User: The target is tubulin-specific chaperone A from Mesangiospermae.

Target sequence: MATLRSLKIKTSTCKRIVKELHSYEKEVEREAAKTADMKDKGADPYDLKQQENVLAESRMMIPDCRKRLEAALEDLKGILAELLEESDEKEGPEIDEARNTIAEVEQVFETTQA

Starting antibody Fv, numbered sequentially along each chain: VH: QVQLVQSGAEVKKPGASVKVSCKVSGYDDVGYFMHWVRQAPGKGLEWMGGFFTGSVKPIYAQKFQGRVTMTEDTSTDTAYMELSSLRSEDTAVYYCATGKRGRYWFSEDAPWGQGTLVTVSS VL: QSVVTQPPSVSAAPGQKVTISCSGSSSNTSLSLASWYQQLPGTAPKLLIYDANKRPSGIPDRFSGSKSGTSATLGITGLQTGDEADYYCGTYEFPNKVWVFGGGTKLTVL

A model of the two together, with the target as the first chain:
Amino acid sequence: MATLRSLKIKTSTCKRIVKELHSYEKEVEREAAKTADMKDKGADPYDLKQQENVLAESRMMIPDCRKRLEAALEDLKGILAELLEESDEKEGPEIDEARNTIAEVEQVFETTQA
Amino acid sequence: QVQLVQSGAEVKKPGASVKVSCKVSGYDDVGYFMHWVRQAPGKGLEWMGGFFTGSVKPIYAQKFQGRVTMTEDTSTDTAYMELSSLRSEDTAVYYCATGKRGRYWFSEDAPWGQGTLVTVSS
Amino acid sequence: QSVVTQPPSVSAAPGQKVTISCSGSSSNTSLSLASWYQQLPGTAPKLLIYDANKRPSGIPDRFSGSKSGTSATLGITGLQTGDEADYYCGTYEFPNKVWVFGGGTKLTVL
Repeated sequence: MATLRSLKIKTSTCKRIVKELHSYEKEVEREAAKTADMKDKGADPYDLKQQENVLAESRMMIPDCRKRLEAALEDLKGILAELLEESDEKEGPEIDEARNTIAEVEQVFETTQA
Repeated sequence: QVQLVQSGAEVKKPGASVKVSCKVSGYDDVGYFMHWVRQAPGKGLEWMGGFFTGSVKPIYAQKFQGRVTMTEDTSTDTAYMELSSLRSEDTAVYYCATGKRGRYWFSEDAPWGQGTLVTVSS
Repeated sequence: QSVVTQPPSVSAAPGQKVTISCSGSSSNTSLSLASWYQQLPGTAPKLLIYDANKRPSGIPDRFSGSKSGTSATLGITGLQTGDEADYYCGTYEFPNKVWVFGGGTKLTVL
């Protein structure tokens, strides 16, 4: 059953995953720069191999996080649609926040297009 | 400051299961990688597994595959480790510990829980 | 399976320096990412060093870490009686995505 409490929880879940995605993107950028610097300075081969492994793992977190965000977005859209169909309330702070969050997440997916 | 508070000591019989909880407080709005580590009396530290909070994809040490389940309840910021088919060799203090987000290892700002003694005796 | 090896014990007098080694058995063990933990009797481990040579806030600079290939080293200078504890190294094994701990080193301050 759709409730305003469930809507708020699903909205918060999407917001949290967006922050996680940005954190992983920042980590990848930092680890890639570190890897490039190590190559330029002729770092020890074992250290470089370990840093390349770190970078590869950091990169793998992004597709998984995007998949989680996509699922959370669909869940949020579903509960919002159900609540609007079952309720006389078409506006309110929780509904407004959910709509804003959906727009934000859709913007995140649009900005990753080439 | 992140703080980890674990559930109290447990006494179990062989063949039973135990579920240890680890409540996170002082948590910002970004999750952590949660490790579970145990230490048998007089022995060293043994990593059991872990997962990113907010994920459904734990990584288990090979020794515990098939016997361990690591879960969380994000509404209460509580992580759980359940170990089944207990044996006397599973008598240990069980710790939760956090790691830097985006990594599978302990790093900066890595608090540990106080430990939960699990005793398995017939 | 990867094995991380530490000496079982070391000792030194107050004010002296000790080092504790942590050696991997294979190139798959990443000691460039090693962490070091202090465990006082009856307490949870406490992080001293992460990423082989970095100190968390609040850890005095007389604790230091270094690395070389498949080996990591914890250095403790200006030994105090309160440093008497068990010390563990831990590191990450990339093929299996697992953490491994060394067997621990008991430090005695005489």

Advisor: All structures and binding effects here are computed by a model, not measured.

User: What does HC F52T/LC S30H do as a first step?

Advisor: It comes out behind in the prediction. Originally, HC Phe52 in CDR-H2 rests against the target's Met61, and LC Ser30 in CDR-L1 hydrogen-bonds to its Gln50. The variant has no reliable pose, so either the lost ring or the bulkier histidine could be responsible.

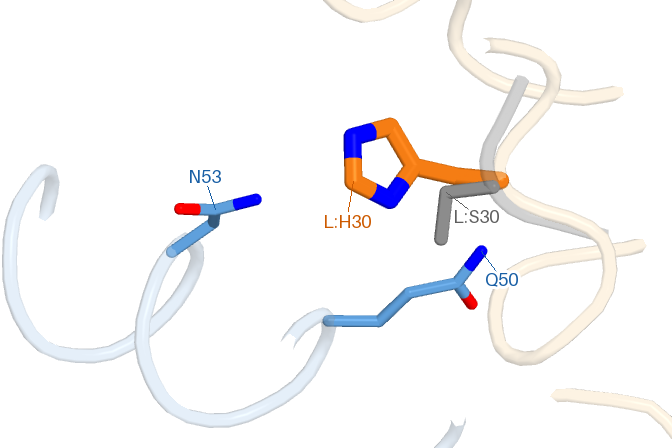
LC S30H near target Gln50 and Asn53, with the old side chain gray, the new one orange and target residues blue. The close-ups each come from a single predicted structure, whose polar contacts are dashed; a bond that most other predictions lack is treated as absent in the text.

User: And HC Y104H/W105Q, in CDR-H3?

Advisor: Predicted affinity holds about level, so the incumbent stays. HC Tyr104 only grazes the target, whereas histidine meets target Val54 and hydrogen-bonds to Glu57. However, HC Gln105 gives up tryptophan's contact with Val54, and two salt bridges disappear elsewhere. Gains and losses may cancel.

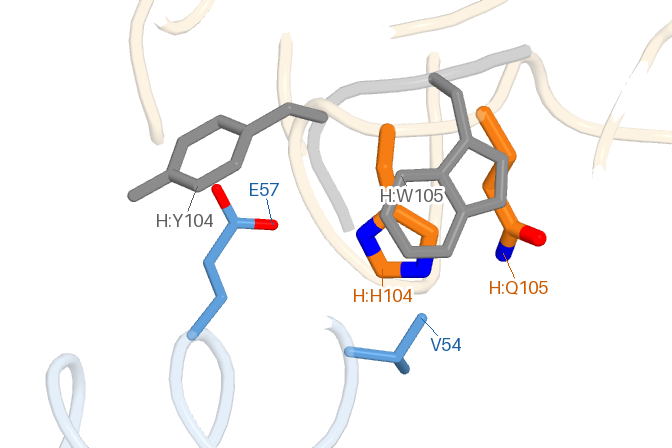
HC Y104H/W105Q near target Val54 and Glu57, with the old binder overlaid on the new pose.

User: What about HC Y104P/LC S32D?

Advisor: Predicted affinity decreases sharply, and no dependable pose emerges. LC Ser32 in CDR-L1 lies at the edge of target Asp47 and Gln50, where another carboxylate might be repelled. Proline could also distort CDR-H3.

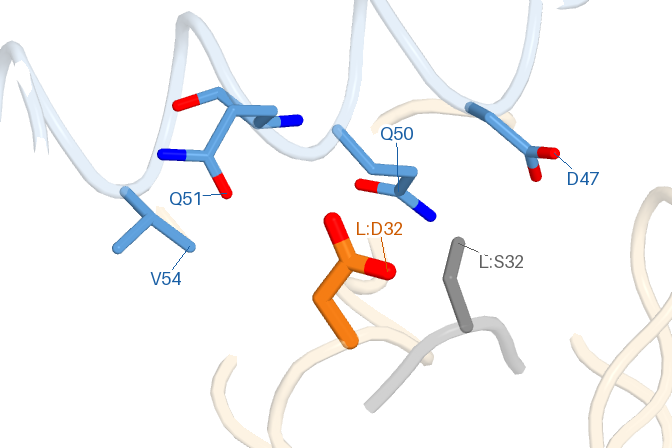
LC S32D with target Asp47, Gln50, Gln51 and Val54.

User: How does HC F52V/LC F94R fare?

Advisor: It falls far behind in the prediction, with an uncertain pose. Two contacting rings go at once: HC Phe52 against target Met61, and LC Phe94, in CDR-L3, against target Asn53, Val54 and Glu57. Neither replacement offers a comparable flat, nonpolar face.

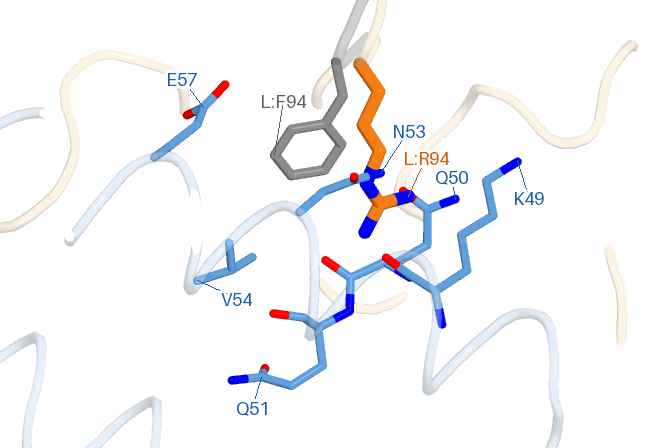
LC F94R overlaid on the earlier pose, near target Asn53, Val54 and Glu57.

User: And LC S30T/L33I, in CDR-L1?

Advisor: Predicted affinity decreases. In the incumbent, LC Ser30 bonds to target Gln50 and LC Leu33 leans on Val54. Both replacements branch close to the backbone, which might crowd the loop, but no trustworthy pose confirms that.

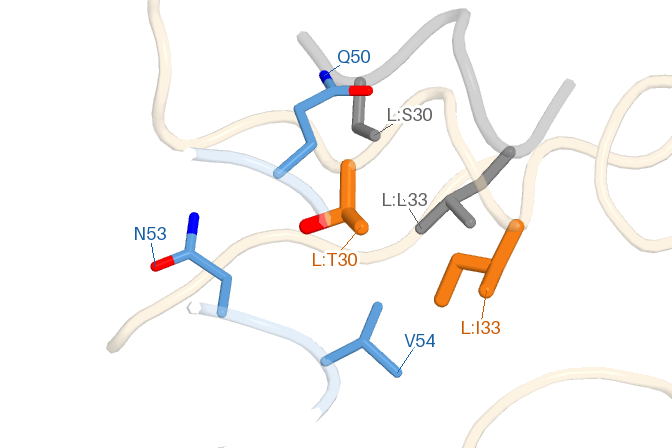
LC S30T/L33I beside target Gln50, Asn53 and Val54.

User: What happens with HC D29G/R101G?

Advisor: The pair trails the incumbent in the prediction and finds no settled pose. HC Asp29 in CDR-H1 loses the carboxylate that pairs with target Lys19, and HC Arg101 in CDR-H3 loses a side chain skimming Tyr24 and Glu27. Two glycines may also loosen the loops.

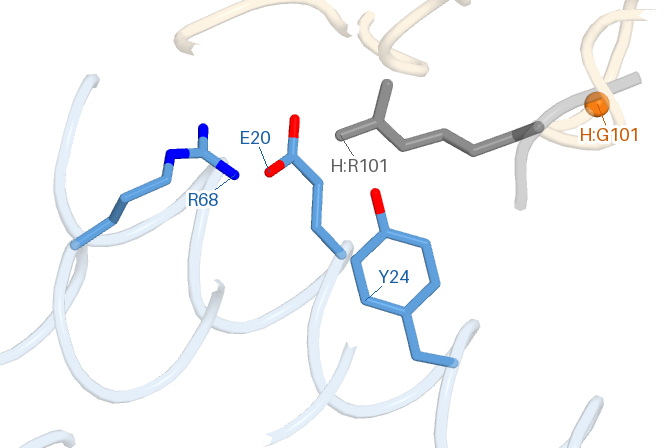
HC R101G overlaid on the earlier pose, with target Glu20, Tyr24 and Arg68.

User: What about HC V56G/G102P?

Advisor: Predicted affinity increases, making this the incumbent. HC Gly102 in CDR-H3 only brushes target Tyr24, while proline sits against Glu27, Glu31 and Val54 and may stiffen the loop. HC position 56 in CDR-H2 makes no lasting contact either way, though an indirect contribution remains possible.

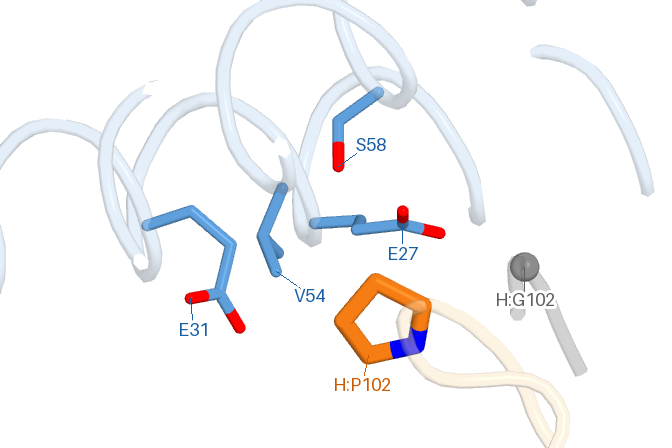
HC G102P with target Glu27, Glu31, Val54 and Ser58, the old binder overlaid on the new pose.

User: From there, HC Y104R/LC F94R?

Advisor: This lands far behind in the prediction, without a credible pose. The incumbent's HC Tyr104 now hydrogen-bonds to target Glu57, and LC Phe94 covers Asn53 and Val54. Despite that nearby glutamate, arginines seem poor substitutes for these rings.

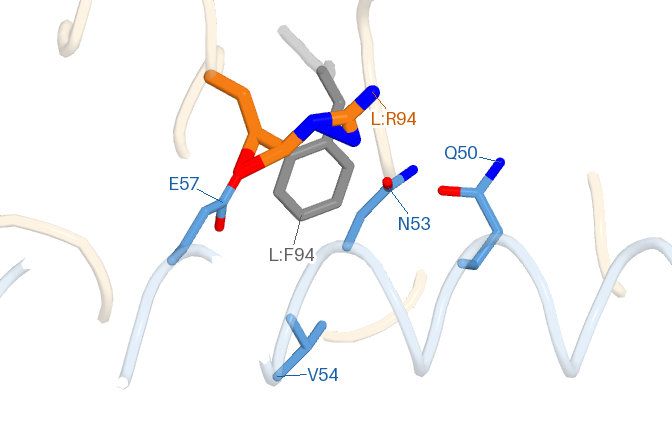
LC F94R near target Gln50, Asn53, Val54 and Glu57.

User: And HC G31P/Y104R?

Advisor: Predicted affinity decreases. HC Arg104 makes no steady contact, forfeiting the bond to target Glu57, and HC Pro31 in CDR-H1 only grazes Glu20, much as glycine does. The drop is smaller than in the previous step, hinting that LC Phe94 matters.

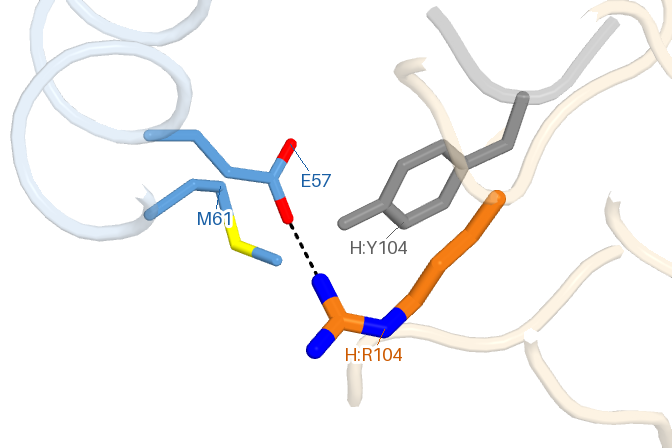
HC Y104R with target Glu57 and Met61.

User: How about HC T53S/LC S32Y?

Advisor: It comes out ahead in the prediction and becomes the incumbent. LC Ser32 touches target Tyr46, whereas tyrosine spreads across Gln50, Gln51 and Val54 and hydrogen-bonds to Gln51. HC position 53 in CDR-H2 stays peripheral. The ring plausibly helps, but the pose also shifts, bringing HC Phe52 against target Glu20 and Arg68.

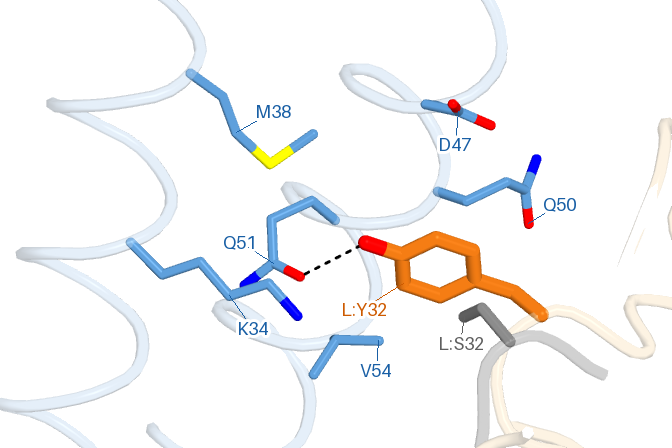
LC S32Y near target Gln50, Gln51 and Val54, with the old binder overlaid on the new pose.

User: What does HC S55P/LC N28S do?

Advisor: Predicted affinity increases greatly, and both replacements carry forward. In CDR-H2, HC Ser55 contacts target Arg68, while proline nestles against Ile17, Ala71 and Ala72, a nonpolar patch that should suit its ring. LC position 28 in CDR-L1 stays off the target, so its share is unclear. LC Phe94 also gains a backbone hydrogen bond to target Asn53.

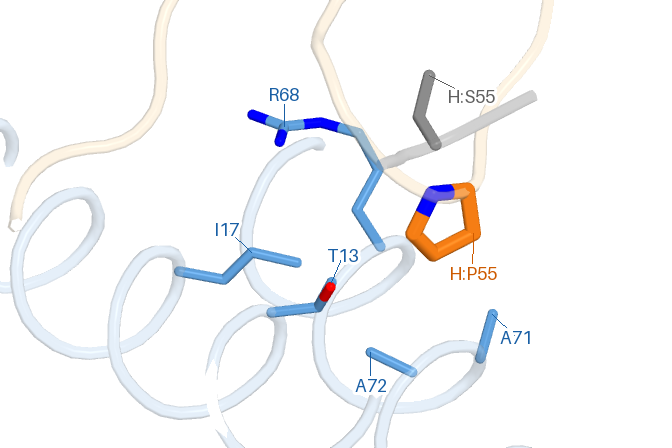
HC S55P among target Thr13, Ile17, Arg68, Ala71 and Ala72.

User: And HC F52Y/G56E?

Advisor: The prediction puts it far behind. HC Tyr52 keeps target Met61 and Arg68 but loses Glu20. HC Glu56 leans on Arg68 without forming a salt bridge, and LC Phe94's backbone bond disappears. These modest changes do not fully explain so large a drop.

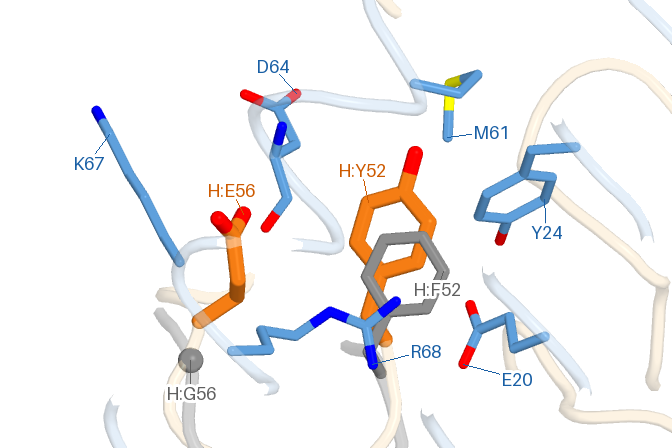
HC F52Y/G56E near target Glu20, Met61, Asp64 and Arg68.

User: What about HC G31E/Y104N?

Advisor: Predicted affinity decreases. Unlike the barely engaged glycine, HC Glu31 forms a salt bridge with target Arg68, but it also presses against Glu20, a like charge, and HC Phe52 loses its contact there. HC Asn104 lacks even tyrosine's light touch on target Glu27. Either replacement could be costly.

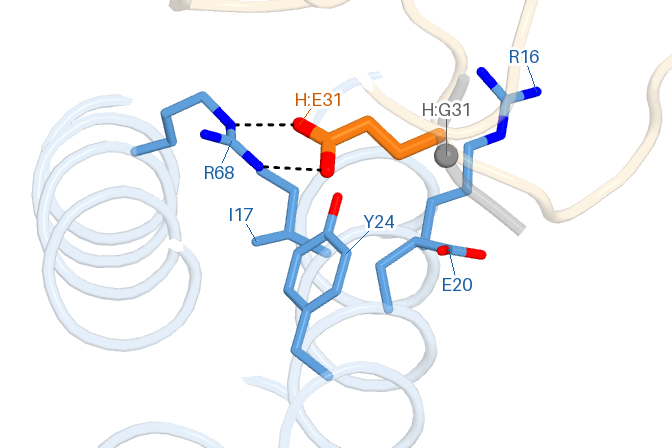
HC G31E with target Arg16, Glu20, Tyr24 and Arg68.

User: And HC P102T/LC Y32R?

Advisor: It comes out far behind in the prediction, with no reliable pose. HC Pro102 now only grazes target Met61 but may still shape its loop. LC Tyr32 covers target Asp47, Gln50, Gln51 and Val54, a fit that flexible arginine may not reproduce.

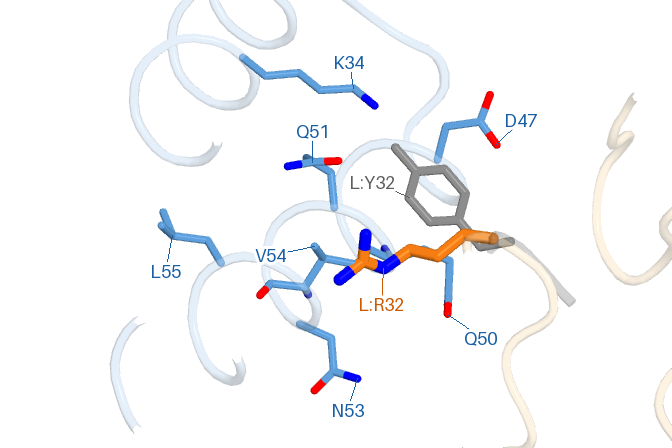
LC Y32R overlaid on the earlier pose, near target Asp47, Gln50, Gln51 and Val54.

User: Which design is best overall, and what does this target want?

Advisor: The best carries HC T53S/S55P/V56G/G102P and LC N28S/S32Y. It is far ahead of the start in the prediction, with a confidently modelled interface.

Its sequence: VH: QVQLVQSGAEVKKPGASVKVSCKVSGYDDVGYFMHWVRQAPGKGLEWMGGFFSGPGKPIYAQKFQGRVTMTEDTSTDTAYMELSSLRSEDTAVYYCATGKRPRYWFSEDAPWGQGTLVTVSS VL: QSVVTQPPSVSAAPGQKVTISCSGSSSSTSLYLASWYQQLPGTAPKLLIYDANKRPSGIPDRFSGSKSGTSATLGITGLQTGDEADYYCGTYEFPNKVWVFGGGTKLTVL

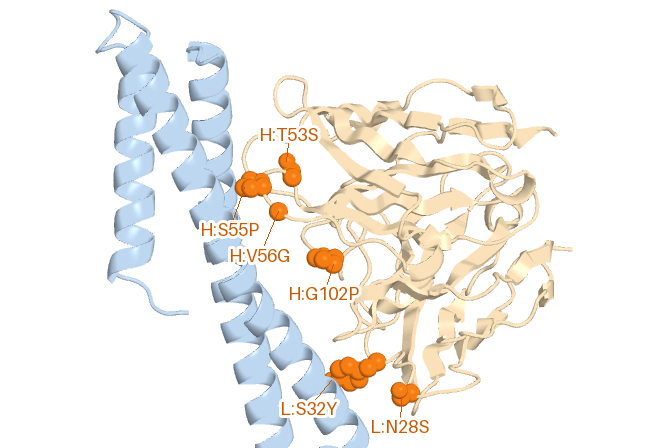
The final complex, with the target pale blue, the binder pale orange and side chains differing from the start as orange spheres.

Since replacements come in pairs, individual preferences are inferences. The predictions favor rings against the target's helices: HC Pro55 on Ile17, Ala71 and Ala72; HC Phe52 on Glu20, Met61 and Arg68; LC Tyr32 around Gln51; and LC Phe94 on Ala56, Glu57 and Met60. They also favor keeping proline at HC 102, serine at LC 30 for target Gln50, and leucine at LC 33 for target Val54.

The modelled salt bridges call for an acid at HC 29, facing target Lys19, and arginines at HC 101 and 103, facing Glu57 and, for the former, Glu27.

The predictions discourage replacing HC Phe52, even with tyrosine, and putting charge at LC 32, arginine at LC 94, or proline, arginine or asparagine at HC 104.